# Replacements at the paratope of an antibody Fv against GcvH

The target was the glycine cleavage system protein GcvH from unclassified *Caballeronia*.

Target sequence: MDFPQELRYTASHEWIRVEPDGIAAIGLTSHAGEALGDIVFVELPNVGADVTAGLACALVESVKAASDIYAPLTGKVTAINETVKNSPDTMMEAPYENWLFKISFDGEQQLAPLLSADDYAHGLE

Starting antibody Fv (H:, heavy chain; L:, light chain; each numbered sequentially): VH: QVQLVQSGAEVKKPGSSVKVSCKASGGVFSAYAISWVRQAPGQGLEWMGGILIFYGTANYAQKFQGRVTITADESTSTAYMELSSLRSEDTAVYYCARPRRSDILNRSLAGYYMDIWGQGTTVTVSS VL: QSALTQPASVSASPGQSITISCTGTSSDIGGYKYVSWYQQHPGKAPKLLIFDVSQRPSGVSHRFSGSKSGNTASLTISGLQAEDEADYYCSSSNSNDEIVFGTGTKVTVL

Every structure described here is a model, and every statement about binding rests on calculated interface scores, not on laboratory measurements.

## H:L105I/H:Y113M

The first variant carried two replacements in CDR-H3 of the starting design, which served as the first reference. H:L105 sat near the tip of the loop, in light contact with the target's H13, H31 and A35. H:Y113, towards the loop's end, had no steady contact with the target.

The variant is predicted to bind more tightly than the starting design, and both replacements were carried forward. Neither new side chain made a steady contact of its own. Elsewhere, the backbone of H:A31 gained a hydrogen bond to the backbone of the target's A66, and the side chain of L:Q55 gained one to the backbone of A56. Against these, H:V28 lost its backbone hydrogen bond to E61, and L:D52 came close to D68, which has the same charge. The contacts do not show which replacement mattered.

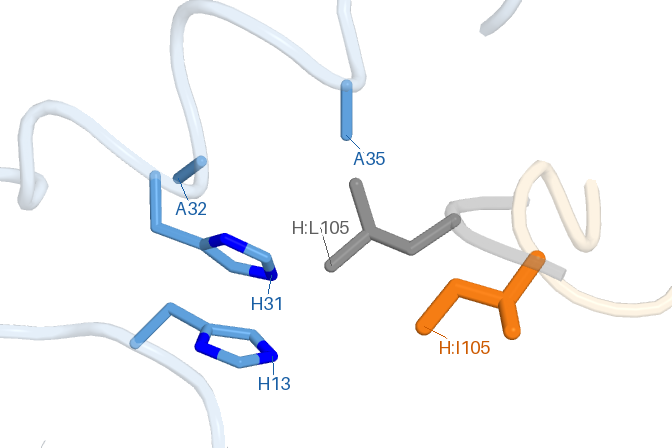
H:L105I with the target's H13, H31, A32 and A35; the old side chain is gray, the new one orange and the target's residues blue. Only one of the repeated predictions is pictured each time, with dashes for its possible hydrogen bonds; a bond that most other predictions lack is treated as absent in the text.

## H:V28F/L:D52G

The next variant paired a replacement in CDR-H1 with one in CDR-L2. In the reference, H:V28 packed against the target's V40 and E61, while L:D52 lay near D68, a pairing of like charges.

This variant is inferior by a wide margin, and the reference was kept. The model gave no dependable placement of the variant on the target, so its new contacts cannot be read. Phenylalanine is much larger than valine, and the space beside V40 and E61 may not have accommodated it. Removing the acidic side chain of L:D52 brought no visible benefit, but the two effects were not separated.

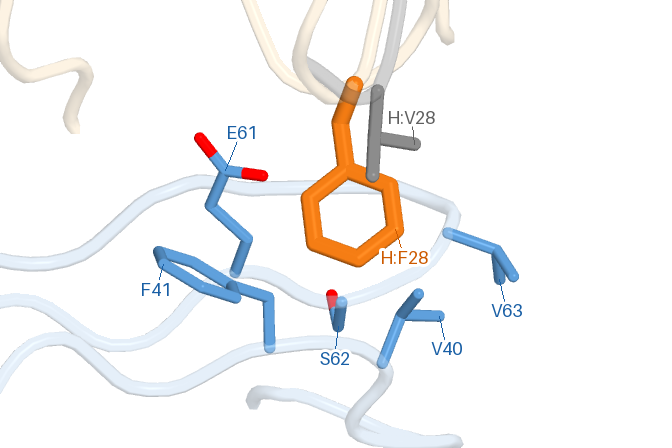
H:V28F, laid onto the earlier design's pose, with the target's V40, F41, E61, S62 and V63.

## H:P99G/H:S108T

Both replacements lay in CDR-H3, one near each end of the loop. Neither H:P99 nor H:S108 had a steady contact with the target.

By the score, the variant is far superior to the reference, and it became the new one. G99 and T108 still did not touch the target, but the contacts between them were rearranged. H:R100 now packed against the target's A66 and D68, whereas H:R101 gave up its packing and salt bridge with D68. H:A31 also gained packing on A66, and a backbone hydrogen bond between H:S102 and A66 was lost. Glycine is more flexible than proline, which may have let the loop settle differently; the share owed to H:S108T is unknown.

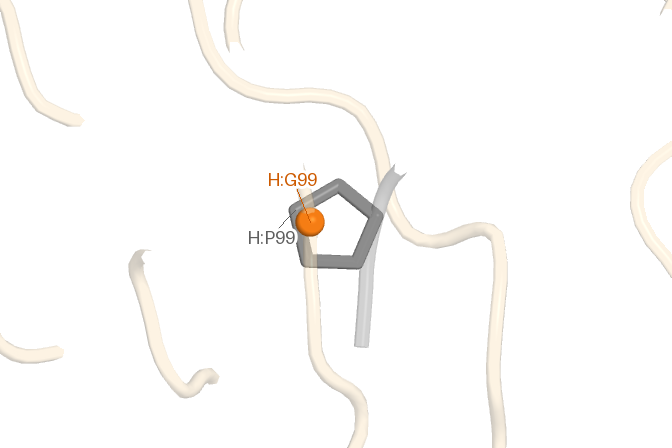
H:P99G, with no target residue close enough to be drawn.

## H:Y32F/H:Y55F

Two tyrosines lost their hydroxyl groups in this variant. H:Y32, in CDR-H1, made a hydrogen bond to the target's E61 and packed against E61 and A66. H:Y55, in CDR-H2, had only a light contact with K64.

The pair is predicted to bind much more weakly than the reference, which therefore stood. Neither phenylalanine held a steady contact. H:V28 no longer packed on E61, nor H:R100 on D68, although H:R100 gained L59, and L:D52 and L:Q55 both gained contacts with Y70. Phenylalanine cannot make the hydrogen bond that tyrosine offered E61, a probable part of the loss.

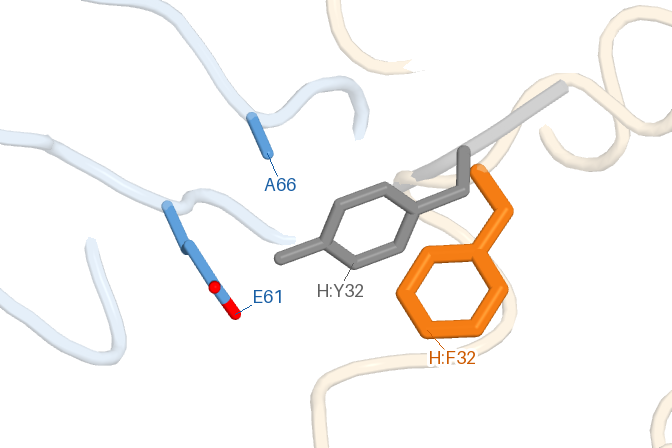
H:Y32F with the target's E61 and A66.

## H:D103E

This single replacement lengthened an acidic side chain in CDR-H3 without changing its charge. H:D103 lay in light contact with the target's S67.

The variant is far inferior by the score, and D103 was retained. Its modelled contacts give no explanation: the backbone of E103 made a hydrogen bond to S67, and H:I105 gained packing on A35. The added length is the only plain chemical difference, so the position may be sensitive to size even where the listed contacts appear to improve.

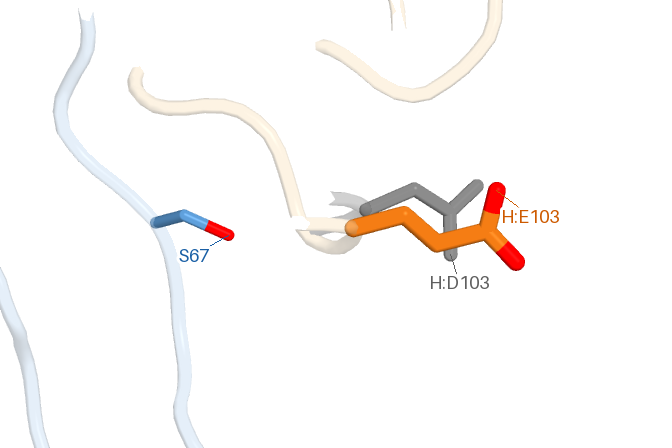
H:D103E with the target's S67.

## H:S30T/H:S102R

Here a serine in CDR-H1 and another in CDR-H3 were replaced together. The side chain of H:S30 made a hydrogen bond to the backbone of the target's V63. H:S102 used its own backbone to make one to Y70.

The variant is predicted to bind more weakly than the reference, though the deficit was smaller than for H:D103E, and neither replacement was kept. Both hydrogen bonds survived. The differences lay elsewhere: H:R101 lost its packing on A65, and L:Q55 exchanged a hydrogen bond to the backbone of G54 for packing on A56. L:D52 gained a hydrogen bond to Y70 but again came near D68, where like charges would be expected to repel. That may have contributed, but the contacts do not settle the cause.

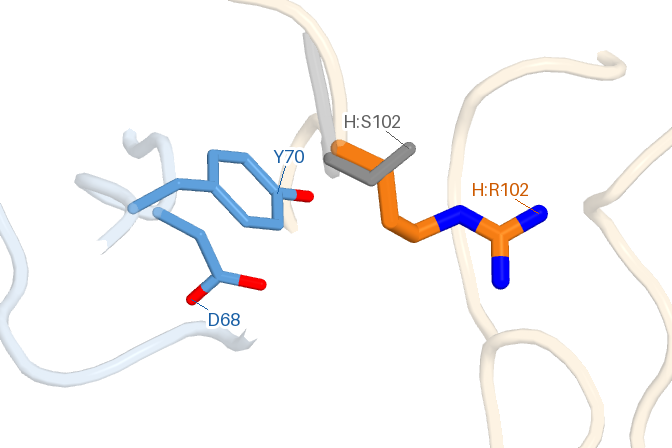
H:S102R with the target's D68 and Y70.

## H:R100H/H:D103Y

Both replacements were in CDR-H3. H:R100 packed against the target's A66 and D68 and formed a salt bridge with D68; H:D103 touched S67 lightly.

Once more the variant is far inferior, and the reference was unchanged. No trustworthy placement emerged from the model, so nothing can be said of new contacts. Histidine is shorter than arginine and mostly uncharged at neutral pH, so it would probably be a poorer partner for D68. The replacement of H:D103 may have done harm too, and this variant cannot divide the blame.

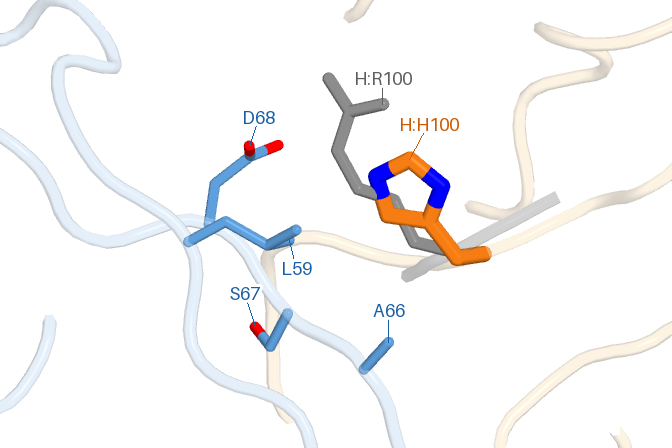
H:R100H, laid onto the earlier design's pose, with the target's L59, A66, S67 and D68.

## H:Y32E/H:F54I

This variant returned to H:Y32, the CDR-H1 tyrosine that was hydrogen-bonded to the target's E61 and packed on E61 and A66. It also replaced H:F54 in CDR-H2, which packed on K64.

Much weaker binding is predicted than for the reference, which was retained. Again the modelled placement was too uncertain for contacts to be assigned. Glutamate would put a second negative charge beside E61 and remove the aromatic ring, a likely source of trouble. The effect of H:F54I remained hidden behind it.

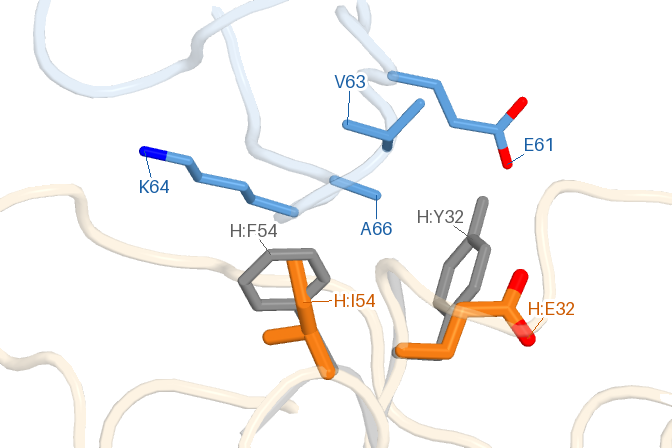
H:Y32E and H:F54I, laid onto the earlier design's pose, with the target's E61, V63, K64 and A66.

## H:R101Y/H:I104P

Two well-connected CDR-H3 residues were replaced. H:R101 packed on the target's A65, and its backbone made hydrogen bonds to A66 and S67. H:I104 packed among L28, A32 and L36, with a backbone hydrogen bond to S67.

The variant is inferior to the reference by the score, plainly but not drastically, and both original residues stayed. Y101 kept only a light contact with A66, and P104 packed on L36 and S67 alone. H:I105 gained A32 and A35, but H:R100 lost its packing on D68, and H:S102 its hydrogen bond to Y70. L:Q55 also lost its hydrogen bond to the backbone of A56. Proline is more rigid than isoleucine and has a smaller side chain, which may account for some of the lost contact.

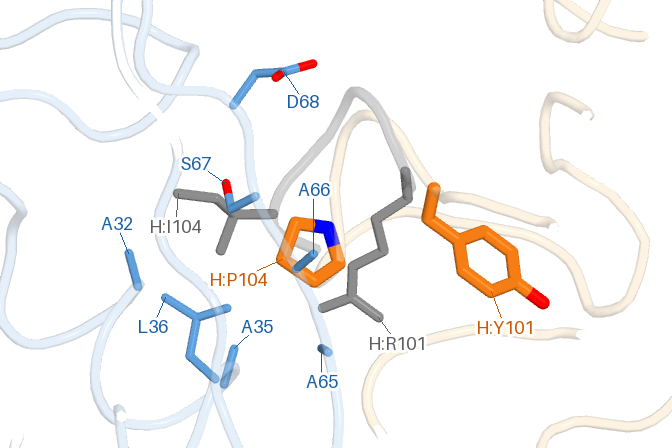
H:R101Y and H:I104P with the target's A32, A35, L36, A65, A66, S67 and D68.

## H:L52I

H:L52 belonged to CDR-H2 and had no steady contact with the target. Its replacement kept the side chain's size and its nonpolar character, changing only where it branches.

This variant is predicted to bind more tightly, and I52 passed into the new reference. It touched the target no more than L52 had. The one listed gain was packing of H:I105 on A35. Any benefit was therefore probably indirect, perhaps through the packing of the antibody itself, but the contacts do not demonstrate this.

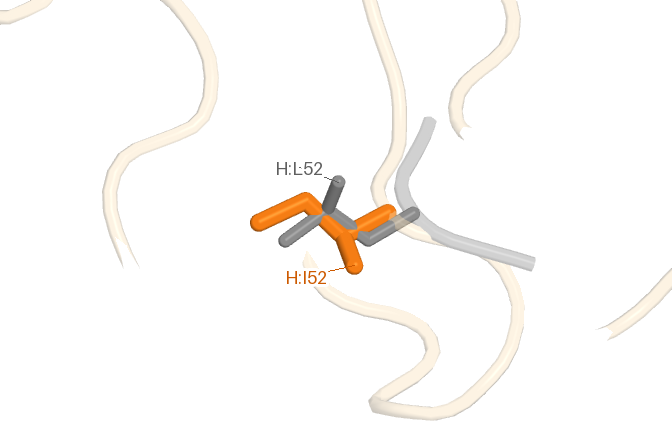
H:L52I, with no target residue close enough to be drawn.

## H:Y32E

The glutamate replacement was next made alone, with H:F54 intact. As before, H:Y32 made a hydrogen bond to the target's E61 and packed on E61 and A66.

The single replacement is far inferior by the score, and Y32 was kept. The model offered no reliable placement. H:Y32E was thus sufficient for a large predicted loss without any change at H:F54, in keeping with the expected repulsion between E32 and E61.

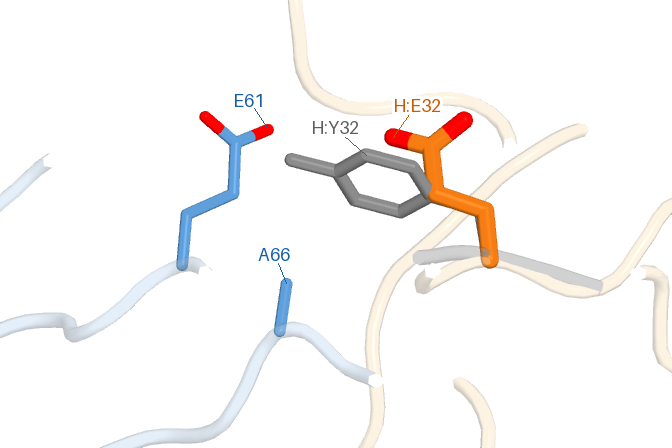
H:Y32E, laid onto the earlier design's pose, with the target's E61 and A66.

## H:S30G/L:D52W

One replacement removed a side chain from CDR-H1 and the other put a large aromatic one into CDR-L2. The side chain of H:S30 was hydrogen-bonded to the backbone of the target's V63; L:D52 lightly touched Y70.

The variant is predicted to bind far more weakly, leaving the reference in place. W52 did pack on Y70, but G30 kept only a light contact with V63 and K64. Packing of H:V28 on V40 and of H:I105 on A35 also disappeared. Glycine has no side chain with which to replace the serine's hydrogen bond, which probably contributed, though the tryptophan's effect was not isolated.

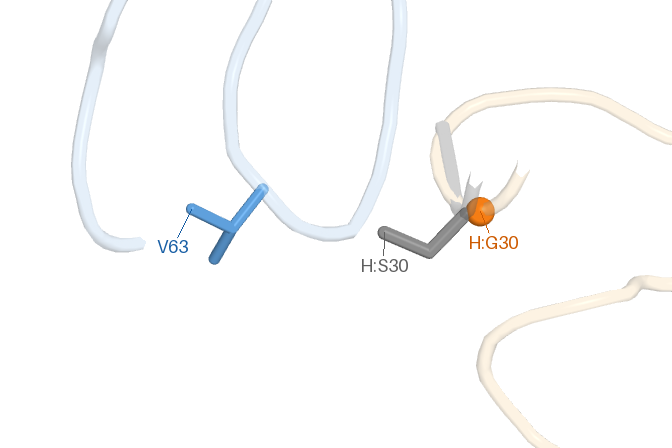
H:S30G with the target's V63.

## H:V28I/H:S102G

H:V28 packed on the target's V40 and E61 and made a backbone hydrogen bond to E61. H:S102 made a backbone hydrogen bond to Y70. The variant enlarged the first side chain slightly and removed the second.

It is far inferior to the reference, and neither replacement was adopted. Both positions nevertheless kept all their listed contacts. H:A31 lost packing on A66, and H:I105 on A35, while H:R101 exchanged its backbone hydrogen bond to S67 for one made by its side chain. Glycine may have loosened CDR-H3, but this is only an inference, and the extra bulk of isoleucine cannot be excluded.

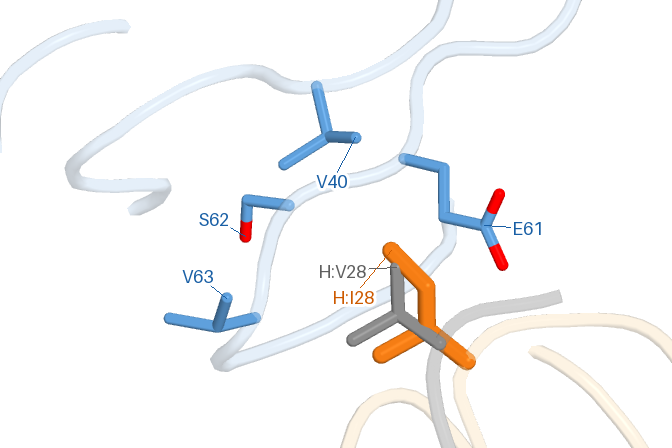
H:V28I with the target's V40, E61, S62 and V63.

## H:G27F/H:R100Y

The last variant joined a replacement at the edge of CDR-H1 to one in CDR-H3. H:G27 touched the target's E61 lightly. H:R100 packed on L59, A66 and D68 and formed a salt bridge with D68.

Much weaker binding is again predicted, and the reference stood. F27 gained nothing beyond the same light contact. Y100 packed on the same three residues, with a hydrogen bond to D68 in place of the salt bridge. Beside it, H:R101 lost its packing on A65 and its backbone hydrogen bonds to A66 and S67. Tyrosine lacks arginine's positive charge, a plausible reason for part of the deficit.

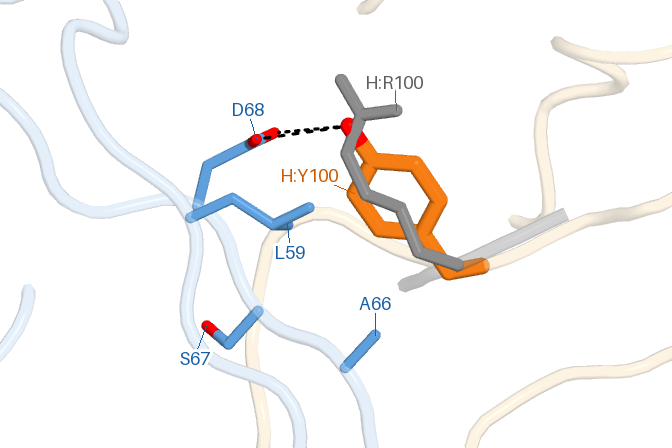
H:R100Y with the target's L59, A66, S67 and D68.

## The final design

The best design was the reference set by H:L52I. It also carried H:P99G, H:L105I, H:S108T and H:Y113M, and is far superior to the starting design by the score.

Final sequence: VH: QVQLVQSGAEVKKPGSSVKVSCKASGGVFSAYAISWVRQAPGQGLEWMGGIIIFYGTANYAQKFQGRVTITADESTSTAYMELSSLRSEDTAVYYCARGRRSDIINRTLAGYMMDIWGQGTTVTVSS VL: QSALTQPASVSASPGQSITISCTGTSSDIGGYKYVSWYQQHPGKAPKLLIFDVSQRPSGVSHRFSGSKSGNTASLTISGLQAEDEADYYCSSSNSNDEIVFGTGTKVTVL

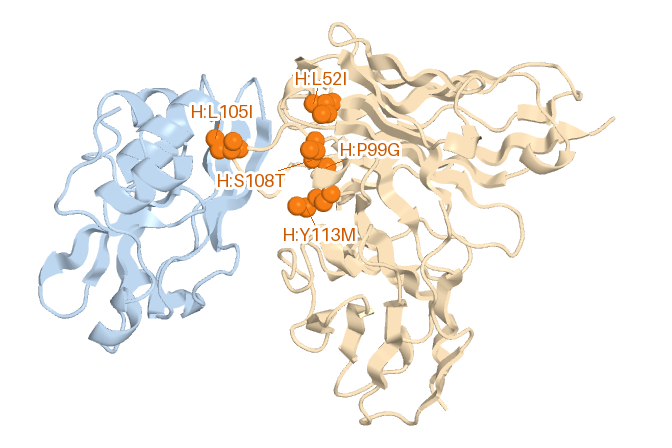
The whole final complex, with the target pale blue, the binder pale orange and the side chains that differ from the start shown as orange spheres.

## What this target wants from a binder

The predictions favor an interface carried mainly by CDR-H1 and CDR-H3. At H:32 they favor tyrosine, which offers the target's E61 a hydrogen bond and A66 an aromatic surface. Glutamate alone was heavily penalized, and phenylalanine fared badly alongside H:Y55F. At H:100 they favor arginine, whose positive charge suits D68; histidine and tyrosine both accompanied large losses, each with a second replacement.

A small hydrophobic residue, valine, is the best-supported choice at H:28, beside V40 and E61, although both larger residues were tried only in pairs. H:S30 suits the backbone of V63, and its loss to glycine coincided with a large penalty. H:I104 supplies nonpolar surface to L28, A32 and L36. H:D103 is best left alone, since even glutamate was strongly disfavored, for reasons the contacts do not reveal.

Additional negative charge near E61 or D68 is best avoided. New contacts are also no guarantee of a better score, as L:D52W and H:D103E showed. Every predicted improvement came from replacements with little or no direct contact with the target, which suggests that the shape and support of the loops matter as well as the residues that touch GcvH.